Researcher: The target is a CBS domain-containing protein from Pseudoalteromonas.

Target sequence: MSKLYVRDIMSPDFPALTADTELTDAITLLQKHHLIGAPVVDTQRHLVGFVSEQQMLKPLLNSSYFCDGKVQVGDLLATPALSVEAATTVVDLAQRMQQNNPKVYPVINEGKVIGIVTRSQVVAALKESYLSCAG

Starting minibinder sequence: DYERIIRLIRRIEELKGELDILEAELAALLAAGEFDSDERYKVQYEYNKTLRAYFNAKDELEEAIAAQ

Predicted structure:
């Protein structure tokens, strides 16, 4: 059995957001694709950030209370997003996830976002490896 | 053998060229605001398929070199 890489288990058909995407449109997109977060990219598909439903709570509460203006995804991006390289092994990513890290990662190849990978996908992949050893 | 290694190098170069073209198409679609369109996902699919072939060819090349 060869090593299993993140590129082997990732979701390559991910939705992408830009910094200019309105908060409400981003929520609709996440719900459409059944995602709790999505990468934010520029037009060259470089990673600009990552937005999650958790990051949306504060601005949604503030907008509800004060009825402030429109909120864009770029307004939520305070720190660099964690990402994972396509060539990272599934085992290495699993070890990183044990450190209370994100449930969803952008997958990067040569500086460009090529997919997303979730903790559920990592667990599913490790289950298959575990069952092969048990058989 | 050297013939297999040469063929793999040529294939990797060809696939990289195809990826460059597909990347330009994706960049053009994103610049046009097509972040969630059928056309963007069609090009994305071809990019992903070509990228998989590229990774596989690189892995085969490493194996062929190691077998020498």

Modeller: Every structure and outcome here reflects a computed view of the interface, with no laboratory measurement behind it.

Researcher: The first step is Lys16Glu, in the binder's first helix. How does it fare?

Modeller: It is predicted to be harmful. The substitution reverses a charge, but neither the starting design nor the variant settles into a reliable position on the target, so there are no contacts to explain the difference. The starting design remains the incumbent, the best so far.

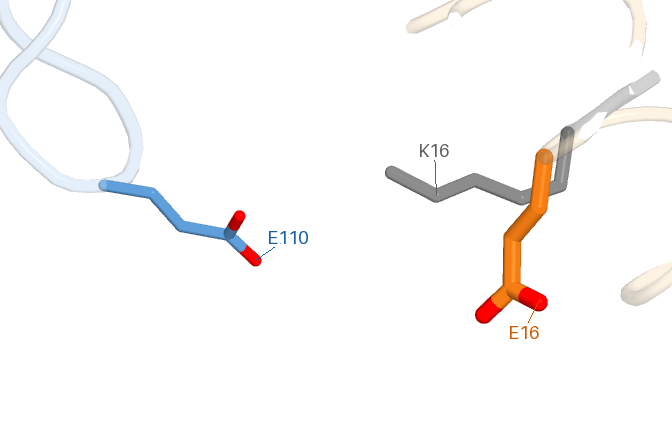
Lys16Glu is shown with target Glu110, with the old side chain gray, the new one orange and the target residue blue. In every panel, a dashed line is a polar contact in that particular model; the text counts only contacts that most of the models share.

Researcher: What about Asn48Phe, in the second helix?

Modeller: That is predicted to boost binding, and it becomes the incumbent. The binder now has a credible placement, with Phe48 resting against target Met10 and Pro12. An aromatic ring plausibly suits these nonpolar loop residues better than a small polar amide, though that need not make it the only suitable side chain.

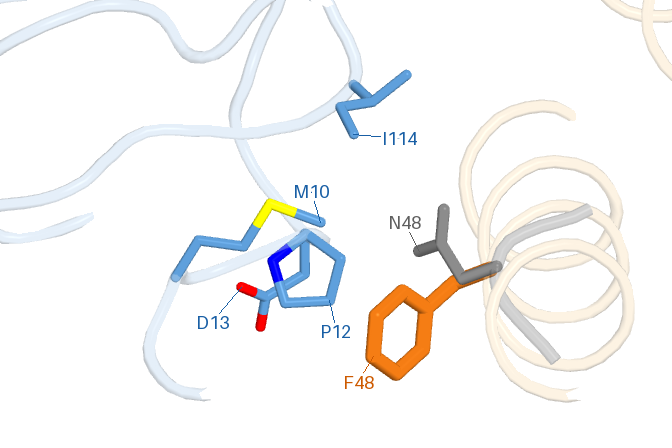
Asn48Phe is shown with target Met10, Pro12, Asp13 and Ile114.

Researcher: And Phe55Trp, further along that helix?

Modeller: This substitution is predicted to be helpful and is carried forward. Phe55 lies against target Arg7 and Asn109, while tryptophan keeps Arg7 and reaches target Ala86 and Ile114. Binder Gln44 also comes up against target Phe14. The larger indole ring probably covers more of the nonpolar surface beside the arginine.

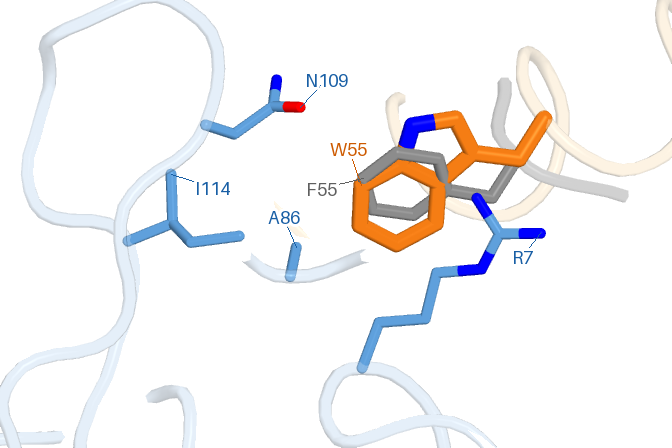
Phe55Trp appears among target Arg7, Ala86, Asn109 and Ile114.

Researcher: What does Phe48Asp do?

Modeller: It is predicted to be harmless, but offers no gain, so Phe48 stays. Aspartate keeps the contact with target Pro12 and loses Met10, and binder Gln44 parts from target Phe14. Meanwhile, binder Arg52 gains a hydrogen bond to the backbone of target Arg7, which may offset the lost packing.

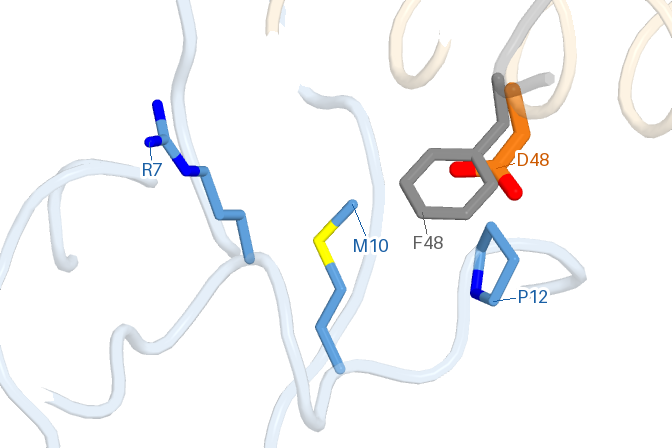
Phe48Asp is drawn beside target Arg7, Met10 and Pro12.

Researcher: How does Glu23Gln, in the first helix, compare?

Modeller: It is predicted to diminish binding sharply. Glu23 forms salt bridges with target Arg45 and Lys112, and also leans against that lysine. With glutamine, the binder has no dependable placement. The two side chains are nearly the same size, so the negative charge is probably what matters. The incumbent keeps Glu23.

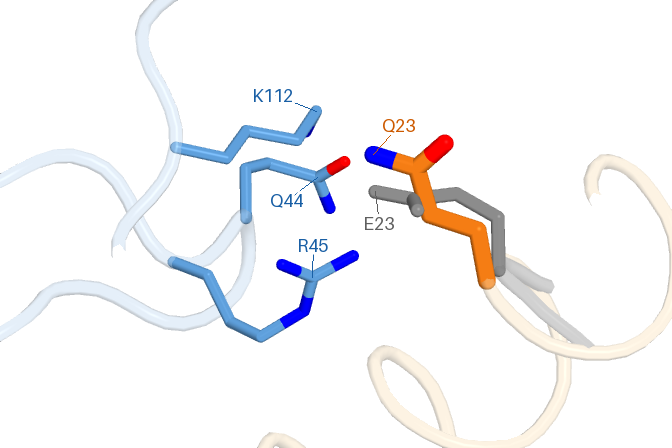
Glu23Gln is laid onto the earlier design's pose, with target Gln44, Arg45 and Lys112.

Researcher: One turn along, what happens with Ala27Asn?

Modeller: This step is predicted to be helpful, and Asn27 joins the incumbent. Alanine only grazes target Thr43 and Gln44, whereas asparagine sits against target Gln44 and hydrogen-bonds to Arg45. Binder Glu23 shifts its packing from target Lys112 to Arg45 while keeping its salt bridges. The amide seems to supply reach and a hydrogen-bond acceptor that a methyl group lacks.

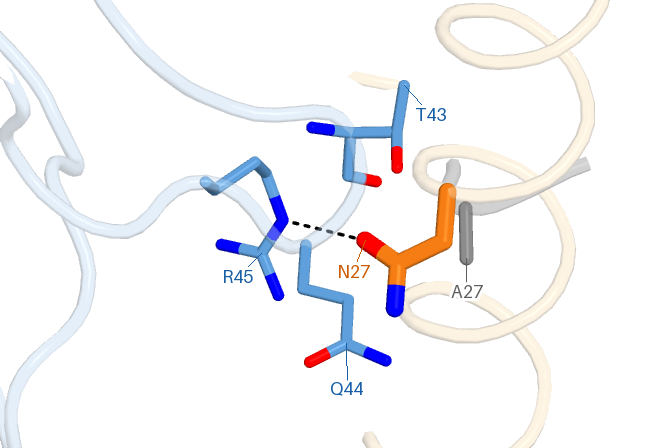
Ala27Asn is shown with target Thr43, Gln44 and Arg45.

Researcher: What about Leu30Ile, in the same helix?

Modeller: The swap is predicted to be harmful, so the incumbent stands. Leucine touches target Thr43 and Arg45, but isoleucine retains only Arg45, although binder Asn27 picks up the Thr43 contact. Branching closer to the backbone may fit less well in these particular surroundings.

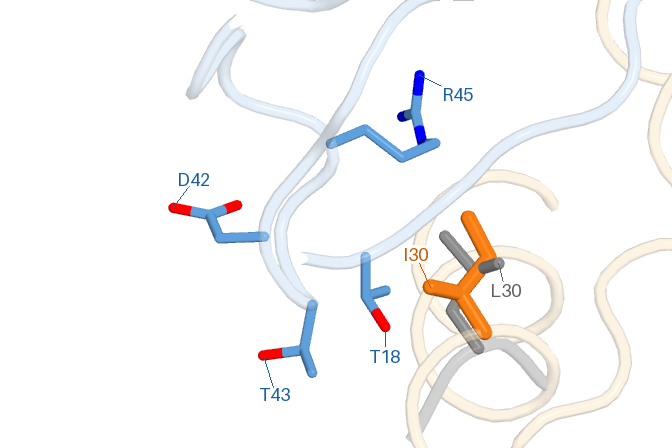
Leu30Ile appears with target Thr18, Asp42, Thr43 and Arg45.

Researcher: And Phe35Ile, in the loop between the binder's helices?

Modeller: It is predicted to be harmless, and is not adopted. Phenylalanine covers target Ala16 and Thr18; isoleucine keeps Ala16 and trades Thr18 for Thr21 and Leu29. Contact with target Thr43 also passes from binder Leu30 to Asn27. It looks like a roughly even exchange of packing.

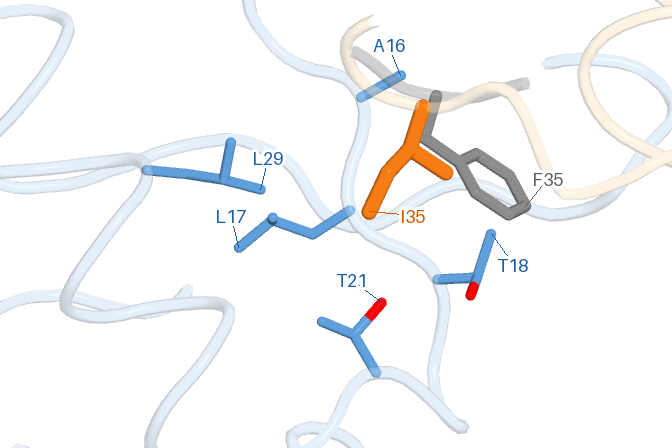
Phe35Ile is drawn with target Ala16, Leu17, Thr18, Thr21 and Leu29.

Researcher: Phe48Asn restores the starting residue. What follows?

Modeller: The reversal is predicted to diminish binding greatly, so Phe48 stays. Asparagine still touches target Pro12 and hydrogen-bonds to its backbone, but loses the ring's contact with Met10. That loss cannot be the whole explanation, since aspartate also gives up Met10, in an earlier incumbent, without a penalty. The contacts leave this difference unexplained.

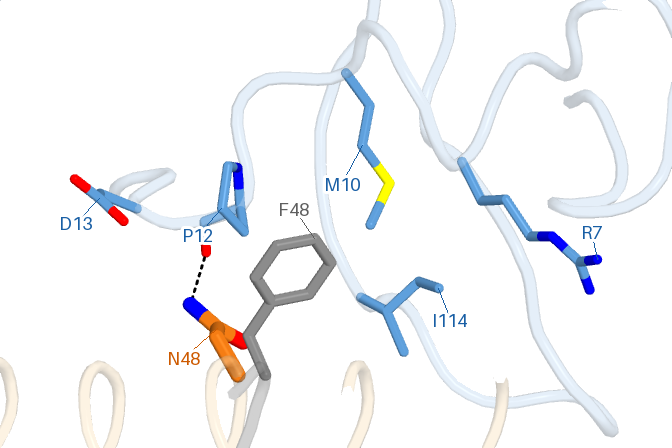
Phe48Asn is shown among target Arg7, Met10, Pro12, Asp13 and Ile114.

Researcher: The next step combines Phe35Leu, Gln44Trp, Arg52Gly and Asp59Gln. How does it do?

Modeller: Together they are predicted to be very harmful, and none is kept. In the incumbent, Phe35 meets target Ala16 and Thr18, and binder Gln44 touches target Phe14 and hydrogen-bonds to the Pro12 backbone. Binder Arg52 only brushes target Arg7 and Asp8, while binder Asp59 forms a salt bridge with that arginine. The variant cannot be placed reliably. Tryptophan's bulk, glycine's tendency to weaken a helix and the lost charge pair could all contribute, but their effects cannot be separated.

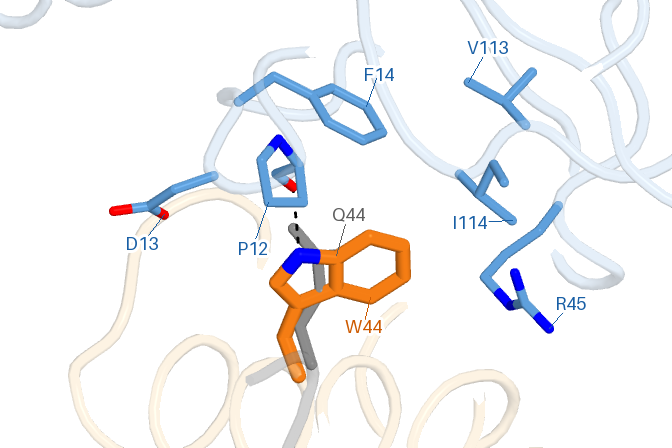
Gln44Trp appears with target Pro12, Asp13, Phe14, Arg45, Val113 and Ile114.

Researcher: What about Glu23Leu, Ala31Thr, Asp36Phe and Asp59Asn together?

Modeller: This set is predicted to diminish binding severely and is discarded. It removes the acids that pair binder Glu23 with target Arg45 and Lys112, binder Asp36 with target Lys32, and binder Asp59 with target Arg7. In the incumbent, Asp36 also touches target Leu29 and hydrogen-bonds to His33, and binder Ala31 rests on target Thr43. No trustworthy arrangement survives. Lost charge complementarity is a likely cause, though no single substitution can be blamed.

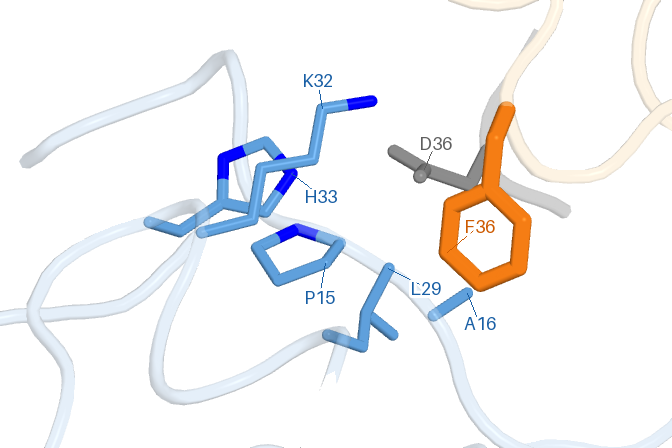
Asp36Phe is laid onto the earlier design's pose, with target Pro15, Ala16, Leu29, Lys32 and His33.

Researcher: How does Arg40Pro fare, early in the second helix?

Modeller: Proline there is predicted to be harmful, and Arg40 remains. Arginine hydrogen-bonds to the backbone of target Phe14, while proline makes no lasting contact. Binder Leu30, Phe35 and Gln44 gain contacts, but Glu23 loses its salt bridge and packing with target Arg45, and binder Asn27 leaves target Gln44. Proline's constrained backbone may alter how both helices meet the target.

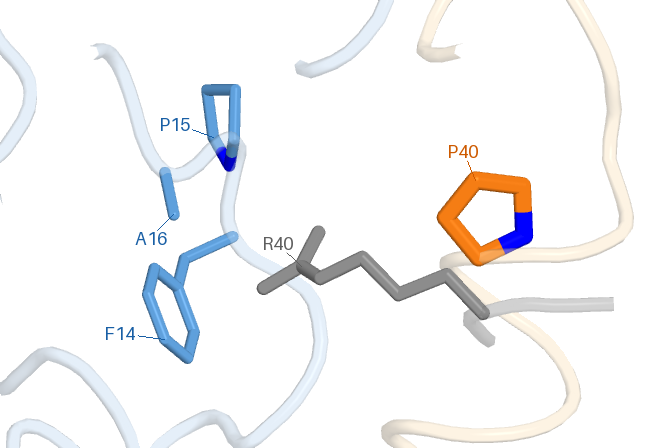
Arg40Pro is drawn beside target Phe14, Pro15 and Ala16.

Researcher: And Arg52Lys, in the same helix?

Modeller: That is predicted to be harmless, leaving the incumbent as it is. Arginine only skims target Arg7 and Asp8, and lysine has no persistent partner. With the charge preserved at a peripheral position, there seems little to gain or lose.

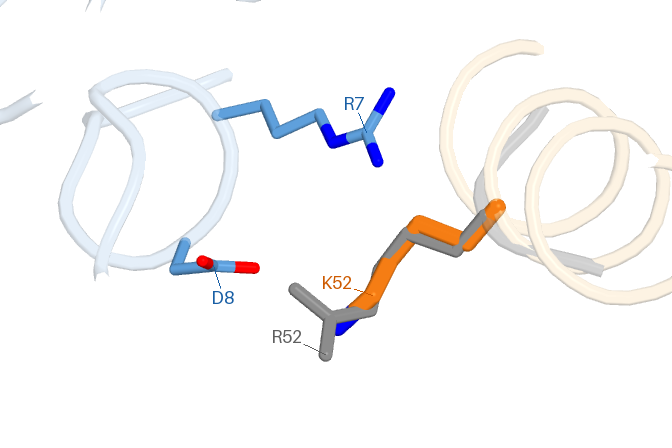
Arg52Lys is shown with target Arg7 and Asp8.

Researcher: What comes of Glu23Ser?

Modeller: It is predicted to be strongly harmful, so Glu23 is retained. Serine is short and neutral, unable to replace glutamate's salt bridges to target Arg45 and Lys112, and the binder's position becomes uncertain. Taken with the glutamine result, this suggests that polarity alone is insufficient at this basic patch.

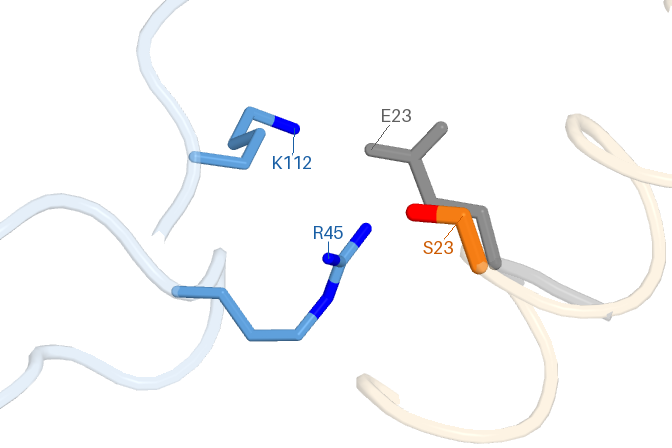
Glu23Ser is laid onto the earlier design's pose, with target Arg45 and Lys112.

Researcher: What about Gln44Phe, in the binder's second helix?

Modeller: This substitution is predicted to diminish binding and is dropped. Glutamine touches target Phe14 and hydrogen-bonds to the Pro12 backbone. Phenylalanine presses against target Pro12, Phe14 and Ile114 but cannot make that bond. Binder Leu30 also loses target Arg45, and binder Phe35 loses target Ala16. The added nonpolar contact apparently fails to repay those losses.

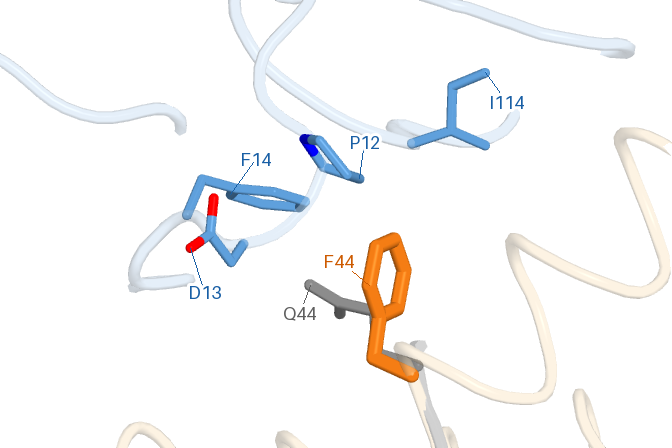
Gln44Phe appears among target Pro12, Asp13, Phe14 and Ile114.

Researcher: How does Arg40Leu compare with the incumbent?

Modeller: Leucine is predicted to be harmless, though it is not taken up. It gives up arginine's backbone bond and only grazes target Phe14 and Ala16. Hydrogen bonds from binder Asn27 and Gln44 and the Asp59 salt bridge also go. In return, binder Phe35 bonds backbone to backbone with target Ala16, and binder Asn27 and Tyr41 meet target Thr43 and Phe14, respectively. Since arginine is replaceable, proline's penalty probably reflects more than the missing side chain.

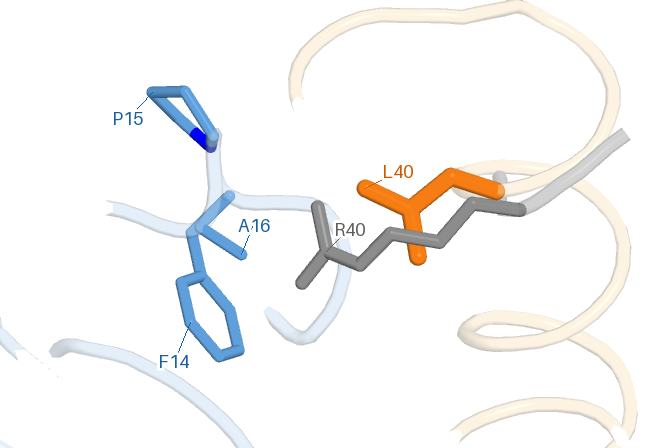
Arg40Leu is shown beside target Phe14, Pro15 and Ala16.

Researcher: What happens with Leu30Ile, Phe35Ile, Lys49Asp and Thr50Val in one step?

Modeller: The combination is predicted to boost binding, and all four enter the incumbent. Ile30 keeps target Arg45 and trades Thr43 for Ala16. Ile35 leaves target Thr18, nestles against Ala16 and Leu29, and forms a backbone-to-backbone hydrogen bond with Ala16. Binder Asn27 gains target Thr43, binder Tyr41 gains target Phe14, and binder Gln44 exchanges its Phe14 contact for a hydrogen bond to the target's Ile114 backbone.

Positions 49 and 50, in the binder's second helix, have no sustained target contact before or after. Neither isoleucine helps alone, so the pair may fit jointly around target Ala16, or the other substitutions may act indirectly. The credit belongs to the set.

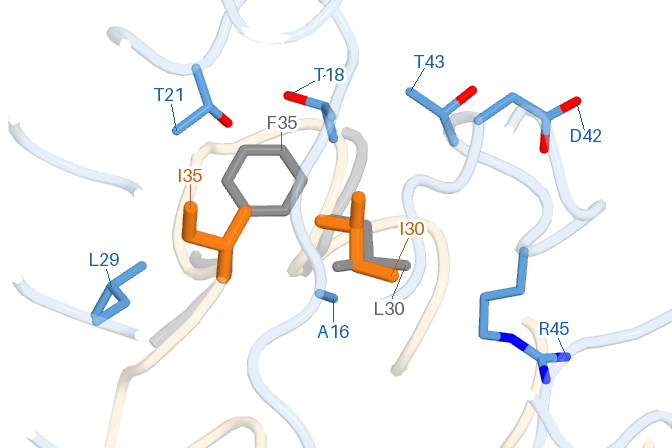
Phe35Ile and Leu30Ile are drawn with target Ala16, Thr18, Thr21, Leu29, Asp42, Thr43 and Arg45.

Researcher: And Ile35Leu on that background?

Modeller: It is predicted to be harmful, so Ile35 stays. Leucine still touches target Ala16, but loses the backbone bond and swaps Leu29 for Thr18. Binder Ile30 also loses target Ala16, and binder Gln44 loses its bond to target Ile114. As the two side chains are isomers, shape seems to matter here beyond hydrophobicity.

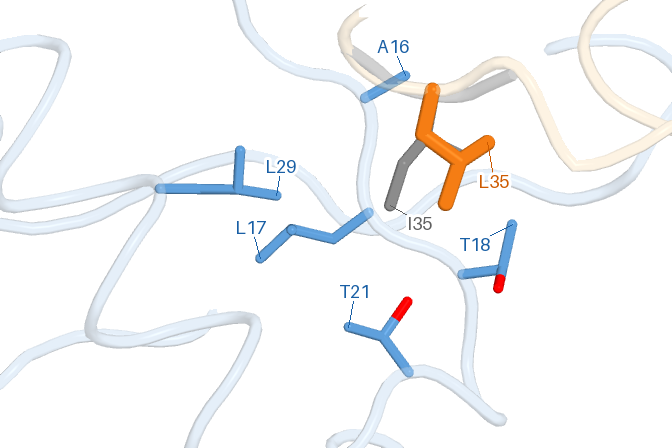
Ile35Leu appears with target Ala16, Leu17, Thr18, Thr21 and Leu29.

Researcher: What do Ala31Glu, Tyr41Phe, Phe48Tyr and Asp59Asn do together?

Modeller: They are predicted to diminish binding by a wide margin, and the incumbent holds. Binder Ala31 sits against target Thr43, and binder Phe48 against target Met10 and Pro12. Binder Tyr41 contacts target Asp13, Phe14 and His33, hydrogen-bonding to the histidine, while binder Asp59 pairs with target Arg7. The variant finds no convincing placement. Crowding or lost polar interactions might be responsible, but the step isolates neither.

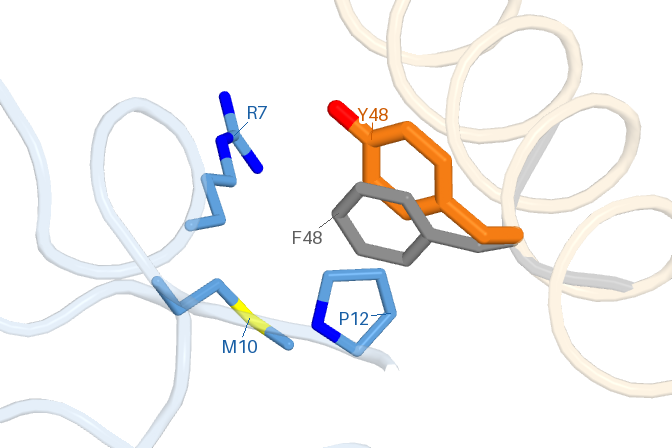
Phe48Tyr is laid onto the earlier design's pose, with target Arg7, Met10 and Pro12.

Researcher: Which design comes out best overall?

Modeller: The one carrying Ala27Asn, Leu30Ile, Phe35Ile, Asn48Phe, Lys49Asp, Thr50Val and Phe55Trp. Together these are predicted to boost binding greatly over the start, and the interface is modelled with confidence.

Final sequence: DYERIIRLIRRIEELKGELDILEAELNALIAAGEIDSDERYKVQYEYFDVLRAYWNAKDELEEAIAAQ

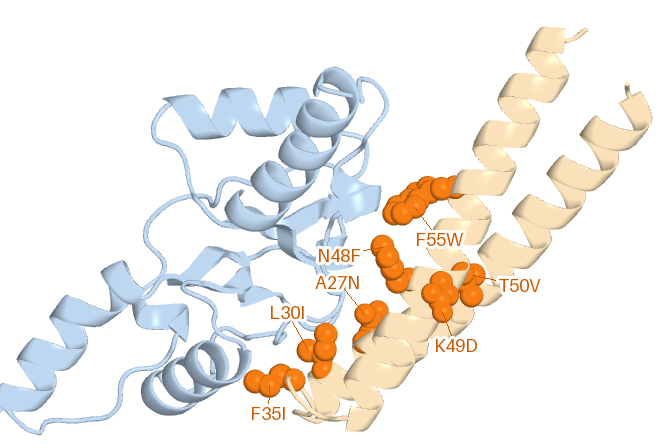
The whole final complex shows the target in pale blue and the binder in pale orange, with side chains that differ from the start as orange spheres.

Researcher: So what does this target want from a binder?

Modeller: The predictions favor acids facing its basic residues. The clearest case is binder Glu23, which pairs with target Arg45 in the final design, supported by a hydrogen bond from binder Asn27. Binder Asp36 and Asp59 pair with target Lys32 and Arg7, though neither is changed on its own.

They also favor well-shaped nonpolar contacts: tryptophan at binder position 55 against target Arg7, Ala86 and Ile114, and phenylalanine at 48 over target Met10 and Pro12, although aspartate is tolerated there in an earlier incumbent. Isoleucines at 30 and 35 suit target Ala16 as part of the set that includes binder Asp49 and Val50. Between these patches, polar groups are favored, with binder Gln44 bonding to the target backbone and binder Tyr41 to target His33.

On the binder, the predictions argue against a neutral residue at 23, proline at 40, phenylalanine at 44, asparagine at 48 and leucine in place of Ile35. There is more latitude at 40 and 52, where leucine and lysine, respectively, are predicted to be harmless.